# A minibinder against the G domain of Der

A tyrosine sits on a helix of the target, with a proline, isoleucines and glutamates for neighbors and a glycine-rich loop nearby. The protein is the GTPase Der from Caldicellulosiruptor saccharolyticus, represented here by an EngA-type G domain.

Target sequence: PTVAIVGRPNVGKSTLFNRLIGERRAIVDDTPGITRDRIVGETEWRGITFNVIDTGGIEPYSEDIILKQMRRQAQFAIDMSDVIIFMVDGKTGLTDADREVANMLRVSKKPIVLAVNKIDNISEQPIIYEFYELGLSDPIPMSAEHGSGVGDVLDAVVSYFDKVG

Starting binder, 81 residues: SRRARFIRKLRRLFRRFRRRHGRSADPAQRELLQVYDRVEADFGAGRDPAFKRDAAALVRLLRQNLDNPPIREVFESLVRD

Backbone model:
């Protein structure tokens, strides 16, 4: 199974990716002369092994460019992954780009795990209710920086995998 | 439960807010009270989809009106541990 992470710049995608993969990188594109910076890492959760795709991208400075980049990431994730983690920023709240990408993801019918990052106290953070607006799966609070809630996100991710022998 | 704790916190904050600002002519403060009343009604009636929708609207209204001091106070108290 393959999992992709989608979200705005600076939402914490790289932090989550590095936490999940750590030192378990399985595949790196390193073609001399022509390099595509696409990294696939292998990880495991509760005995289930899966790949995580880094969707890449730059840190744009305009909302127009941000939306175009997010749309591209979302389409790539729809095409290439089995489950998508849609990562949103719990401190800043929902953006118009988040809403538009959520619509793309919802129409795709692909399994979506909605992760609300940057939540310091995941047990009592009522701000997550804002994210029900997206009409996706139930929002799951987490902190990629501290690791809190990451297990809950992974539990949801693996719950979408078919049993594979 | 997380929902029950959320509602208890809202009740405390909005009891204070209504006491201080329940007669306000400020459109944002009036809308906030109306949305809160819907959240409370949804919770009491066990209407899960409506509760989620109205709770999202409530948090959004709070976040959209942080230039309004009474509303900012509610939001800051809501997100405080």

Every structure and outcome here comes from calculation, and none from an assay.

The tyrosine is Tyr129, and its helix runs from Ser123 to Glu133. The binder approaches it with helices 1, 3 and 4. Each design is compared with the parent sequence, meaning the best one found up to that point.

## The binder's ends and helix 3

What does Arg5Lys do, at a position in the binder's helix 1 that has no steady contact with the target? Predicted binding is essentially unchanged, and the parent sequence stays. Lys5 only grazes the target's Glu124, while the binder's Arg2 comes to rest on Pro141. Exchanging one long, positive side chain for another probably matters little at the fringe.

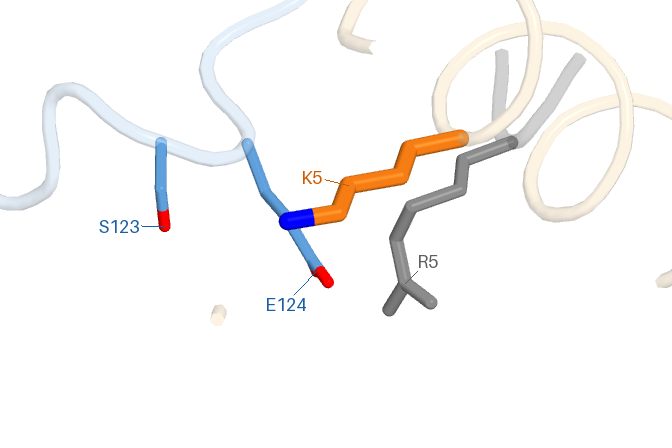
Arg5Lys near the target's Ser123 and Glu124, with the old side chain gray, the new one orange and target residues blue. Only one of the repeated predictions is pictured each time, with dashes for its possible hydrogen bonds; the text follows the consensus of the predictions, so the two can differ.

How about Phe51His + Lys52Leu in helix 3, where Phe51 brushes the target's Tyr129, and Lys52 lies against Tyr132 and forms a salt bridge with Asp138? The predicted loss is large. The calculation can no longer place the binder with confidence. Leucine cannot pair with an aspartate, which is a plausible cause, but the histidine may share the blame.

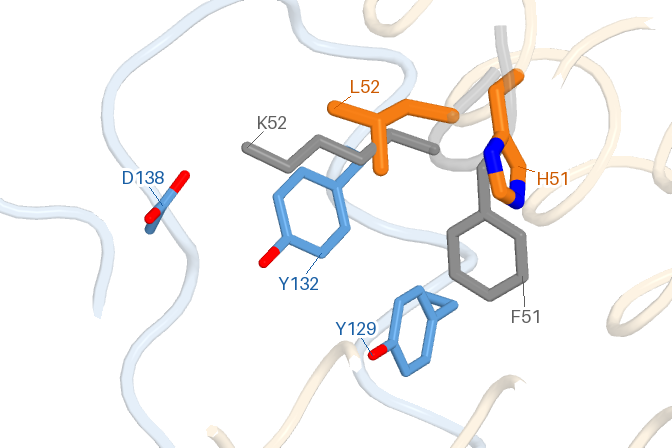
Phe51His + Lys52Leu with the target's Tyr129, Tyr132 and Asp138.

What follows from Ala4Glu + Asp81Thr, when Ala4 has no lasting target contact and the terminal Asp81 just reaches the target's Asn121? The pair is predicted to be advantageous and becomes the parent sequence. Thr81 settles against Asn121, and the binder's Arg5 hydrogen-bonds to the backbone of Ser123. Glu4 still finds no steady partner, though it might stabilize its own arginine-rich helix. Neither substitution can be credited alone.

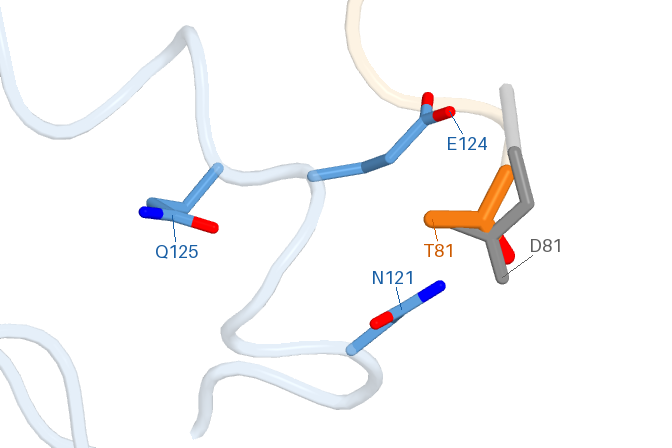
Asp81Thr with the target's Asn121, Glu124 and Gln125.

What happens with Ala56Val, where the helix 3 alanine rests on the target's Glu130? It is strongly disfavored by the calculation. No reliable binding arrangement emerges. Valine branches right beside the backbone, so it may need more room than the facing helices leave, and it is also a poorer helix former than alanine.

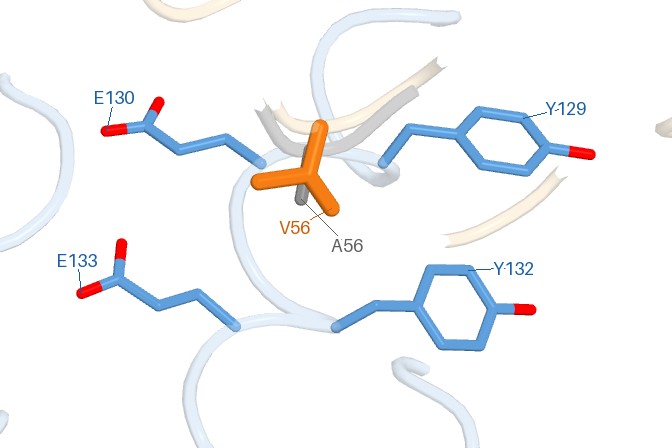
Ala56Val with the target's Tyr129, Glu130, Tyr132 and Glu133.

## Around the target's Tyr129 and Glu130

One residue earlier, the binder's Ala55 lies against Tyr129, so what does Ala55Ser do? It is predicted to be tolerated, with no clear change, and is not carried forward. Serine keeps the same contact with the ring, presumably because a hydroxyl adds little bulk.

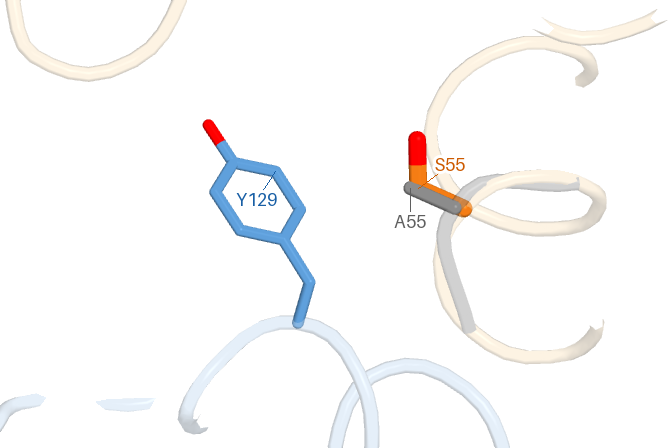
Ala55Ser beside the target's Tyr129.

And Arg3His in helix 1, where the arginine only skims that same tyrosine? Predicted binding is greatly improved, and His3 joins the parent sequence. The histidine packs against Tyr129 and hydrogen-bonds to it, with a backbone hydrogen bond as well. The binder's Ala56 gains contact with Tyr132, although its Arg63 leaves Gly93. A compact, polar ring can offer both a flat surface and a hydrogen-bonding partner, which likely suits tyrosine better than a long, flexible arginine does.

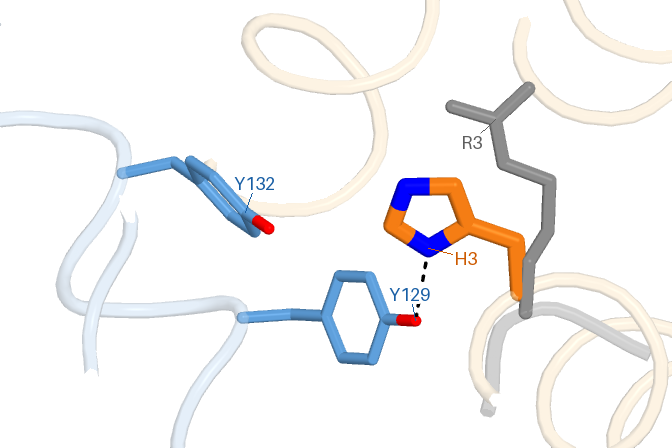
Arg3His with the target's Tyr129 and Tyr132.

What comes of Arg63Tyr + Leu78Val, given that Arg63 in helix 3 lies along the target's Glu130 in a salt bridge, and Leu78 in helix 4 rests on Pro126? Together they are predicted to be very damaging. Tyr63 touches Ile127 and Glu130 but has no charge to offer. Val78 still meets Pro126, while the binder's Ala56 loses Tyr132 and Glu133. The missing salt bridge is a reasonable suspect, though the shorter side chain at 78 may also contribute.

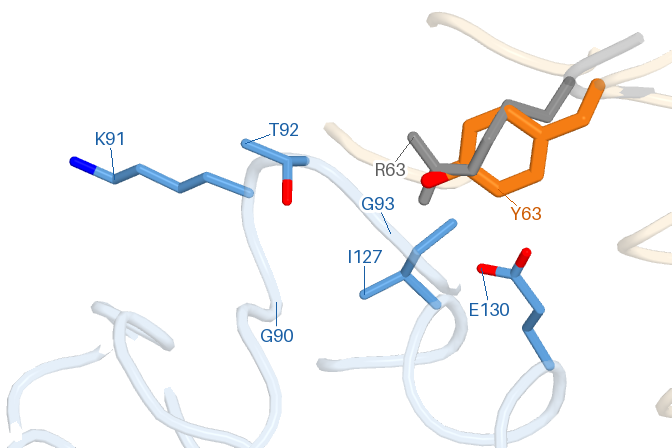
Arg63Tyr with the target's Gly90 to Gly93 loop, Ile127 and Glu130.

How does Ala56Gln fare, now that the binder's alanine nestles among Glu130, Tyr132 and Glu133? The result is a large predicted loss. Gln56 contacts Tyr129, Glu130 and Glu133, but no longer Tyr132. Farther away, the binder's Val79 parts from Ile127 and its Thr81 from Asn121. Glutamine is comfortable in helices, so size is the likelier problem it shares with valine.

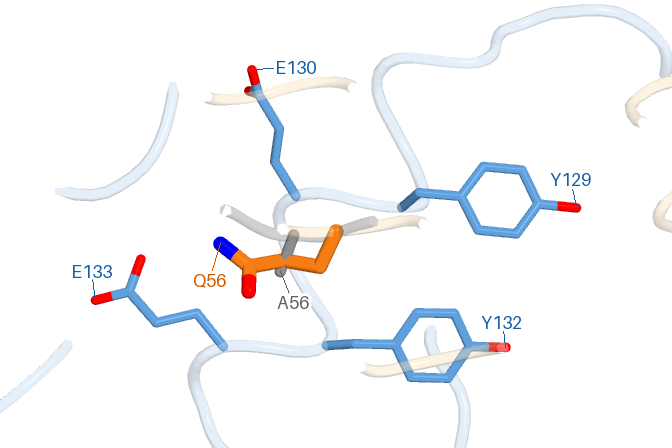
Ala56Gln with the target's Tyr129, Glu130, Tyr132 and Glu133.

What does Ala55Ser do with His3 present, the alanine still lying against the target's Tyr129? This time it is favored by the calculation and enters the parent sequence. Ser55 keeps the same partner, and the differences appear elsewhere. The binder's Arg63 gains a hydrogen bond to the Gly90 backbone and contact with Gly93. Its Val79 forms a backbone hydrogen bond with Ser123 but leaves Ile127, and Thr81 leaves Asn121. A subtle reseating may be responsible, since serine's own contact does not explain the gain. The same substitution can give different outcomes in different backgrounds.

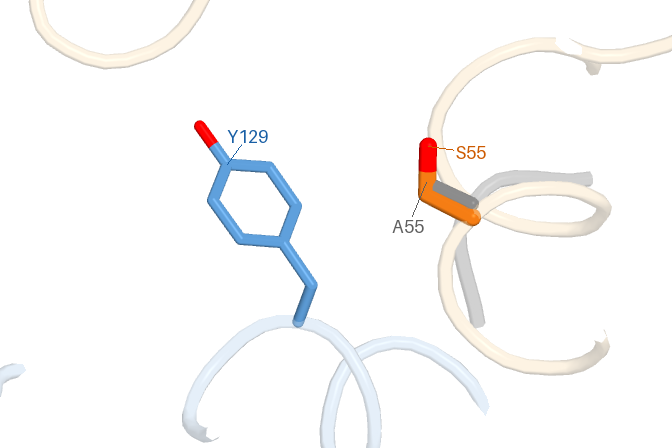
Ala55Ser against the target's Tyr129.

## The side chains over Pro126

What is the effect of Leu78Tyr, which puts an aromatic ring where the binder's leucine covers the target's Pro126? Predicted binding is sharply reduced. Tyr78 still lies on the proline, but the neighboring Val79 trades Glu124 for Ile127. Aromatic rings often pack well on proline, yet this one may be too bulky to leave the end of helix 4 seated as before.

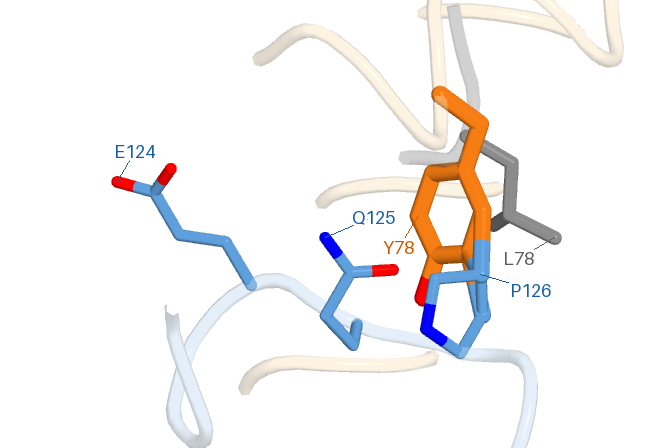
Leu78Tyr with the target's Glu124, Gln125 and Pro126.

What about Phe6Val in helix 1, where the phenylalanine spans the target's Pro126 and Tyr129? The calculation disfavors it heavily. Val6 touches both residues, the binder's Lys9 and Leu10 now reach Pro126, and Arg5 bonds to the Ser123 backbone. However, Arg2 loses its packing on Ile128 and Tyr129 and its backbone hydrogen bond to the tyrosine. Helix 1 seems to settle differently around the smaller side chain, and the new contacts do not compensate.

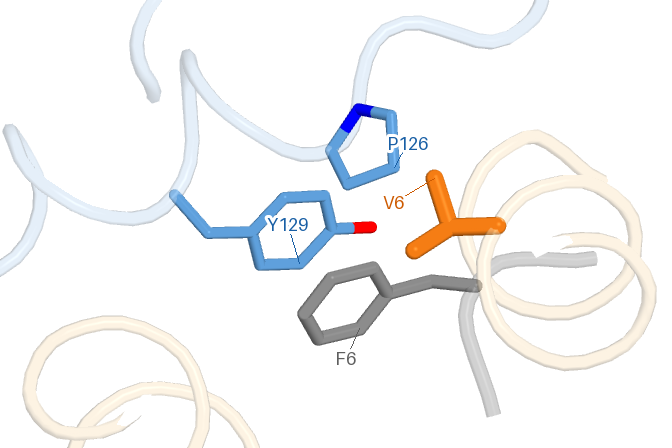
Phe6Val with the target's Pro126 and Tyr129.

How does the interface respond to Phe51Tyr + Leu78Ile, with Phe51 now resting on the target's Tyr129 and Leu78 on Pro126? A large loss is predicted. Both new residues keep those partners, but the binder's His3 loses its backbone hydrogen bond to Tyr129, and Ala56 loses Tyr132. An added hydroxyl or a shifted branch point may be enough to disturb a close fit, although the contacts do not reveal which.

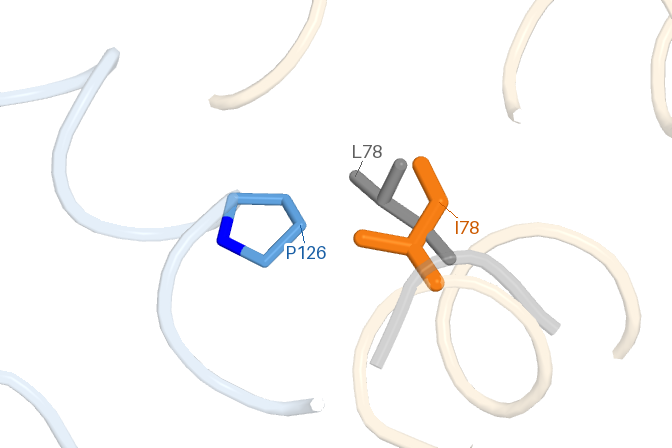
Leu78Ile against the target's Pro126.

## The glycine loop and the helix beside it

The binder's Phe6 covers Pro126 and Tyr129, while its Arg63 hydrogen-bonds to the backbone of Gly90 and Lys91, lies against Thr92 and Gly93, and pairs with Glu130. What happens with Phe6His + Arg63Asp? The combination is predicted to be severely damaging. The binder is left without a dependable placement. Aspartate cannot donate those hydrogen bonds and would bring negative charge toward Glu130, while histidine makes a greasy contact more polar. Either could be responsible.

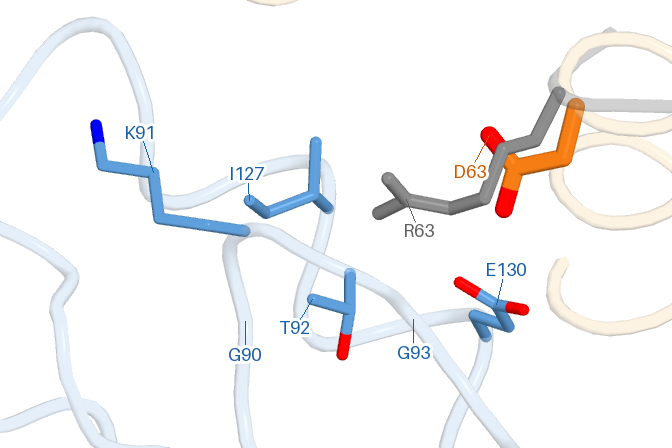
Arg63Asp, with the variant laid onto the earlier design's pose, beside the target's Gly90 to Gly93 loop, Ile127 and Glu130.

Arg60 of the binder began in a salt bridge with Glu133 but now sits near the target's similarly charged Arg99. With Arg63 still linking the loop to Glu130, what does Arg60Met + Arg63Glu do? Predicted binding falls steeply. Met60 packs on Glu133, Glu63 lands close to the like charge of Glu130, and the binder shifts. Its Arg2 and His3 lose their backbone hydrogen bonds to Tyr129, and Ala56 loses Tyr132. Repulsion at 63 is the likely cause, though the methionine's effect cannot be separated.

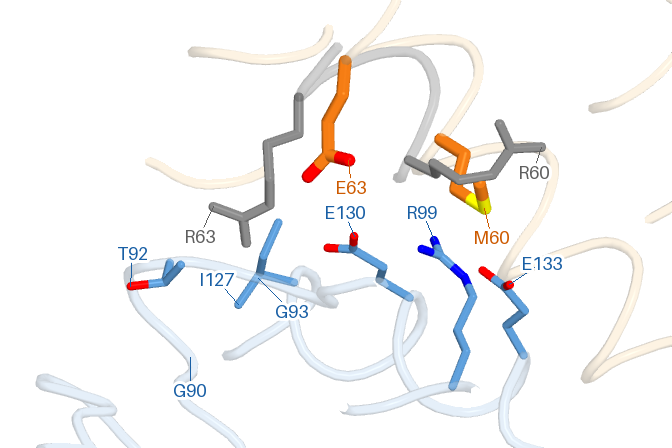
Arg60Met + Arg63Glu with the target's Gly90, Thr92, Gly93, Arg99, Ile127, Glu130 and Glu133.

What does Phe6Tyr do, adding a hydroxyl to the ring that covers the target's Pro126 and Tyr129? It brings a predicted loss, plain but smaller than with valine. Tyr6 retains both contacts, the binder's Arg5 bonds to the Ser123 backbone, and Val79 reaches Ile127. Once again, Arg2 lets go of Ile128 and Tyr129. Since a smaller and a larger side chain both have this effect, phenylalanine's particular shape probably helps position the start of helix 1.

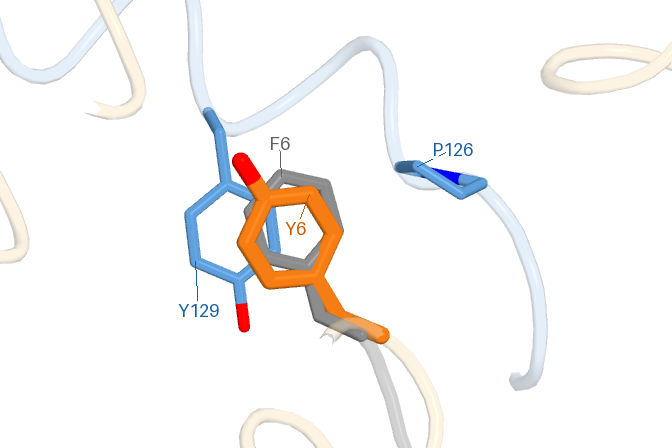
Phe6Tyr with the target's Pro126 and Tyr129.

And Phe75Lys, where the helix 4 phenylalanine leans on the target's Ile127? Predicted binding is about the same, so the parent sequence stands. Lys75 has no steady target contact, and the binder's Arg60 is no longer close to Arg99. The ring may contribute little, or the eased repulsion may offset its removal.

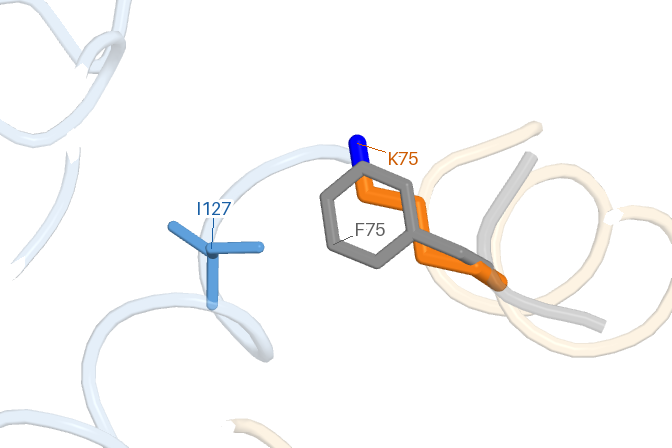
Phe75Lys near the target's Ile127.

## What this surface asks of a binder

The best design carries Arg3His + Ala4Glu + Ala55Ser + Asp81Thr. Its interface is modelled with confidence, and its predicted binding is much improved over the start.

Final sequence: SRHERFIRKLRRLFRRFRRRHGRSADPAQRELLQVYDRVEADFGAGRDPAFKRDSAALVRLLRQNLDNPPIREVFESLVRT

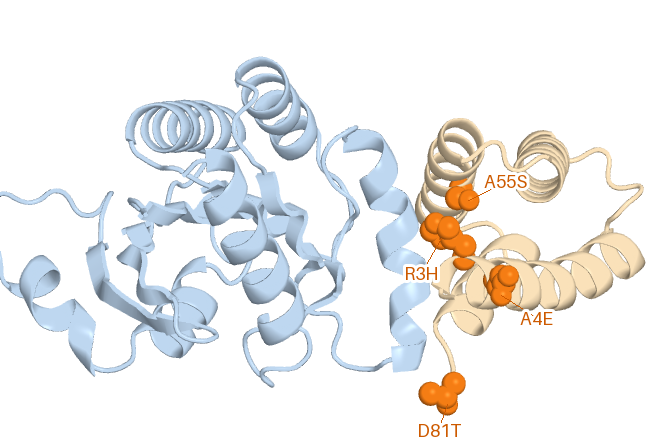
The whole final complex, with the target pale blue, the binder pale orange and the side chains that differ from the start as orange spheres.

The predictions favor a binder that closely surrounds the target's Tyr129. Histidine at binder position 3 supplies packing and hydrogen bonds, phenylalanine at 6 bridges to Pro126, and Arg2 and Phe51 lie alongside. Position 55 takes a small side chain, with serine preferred once His3 is present. Tight fits appear to call for alanine at 56, against Glu130, Tyr132 and Glu133, and for leucine at 78, over Pro126.

The calculations also favor keeping positive side chains opposite the target's acids: Lys52 at Asp138, and Arg63 at Glu130, where it also bonds to the loop backbone. That advice is less certain, because both were replaced only alongside other substitutions. Positions 5 and 75 are predicted to accept lysine. The changes to avoid, by these predictions, are added bulk at 56 or 78, a smaller or more polar side chain at 6, and probably negative charge at 63.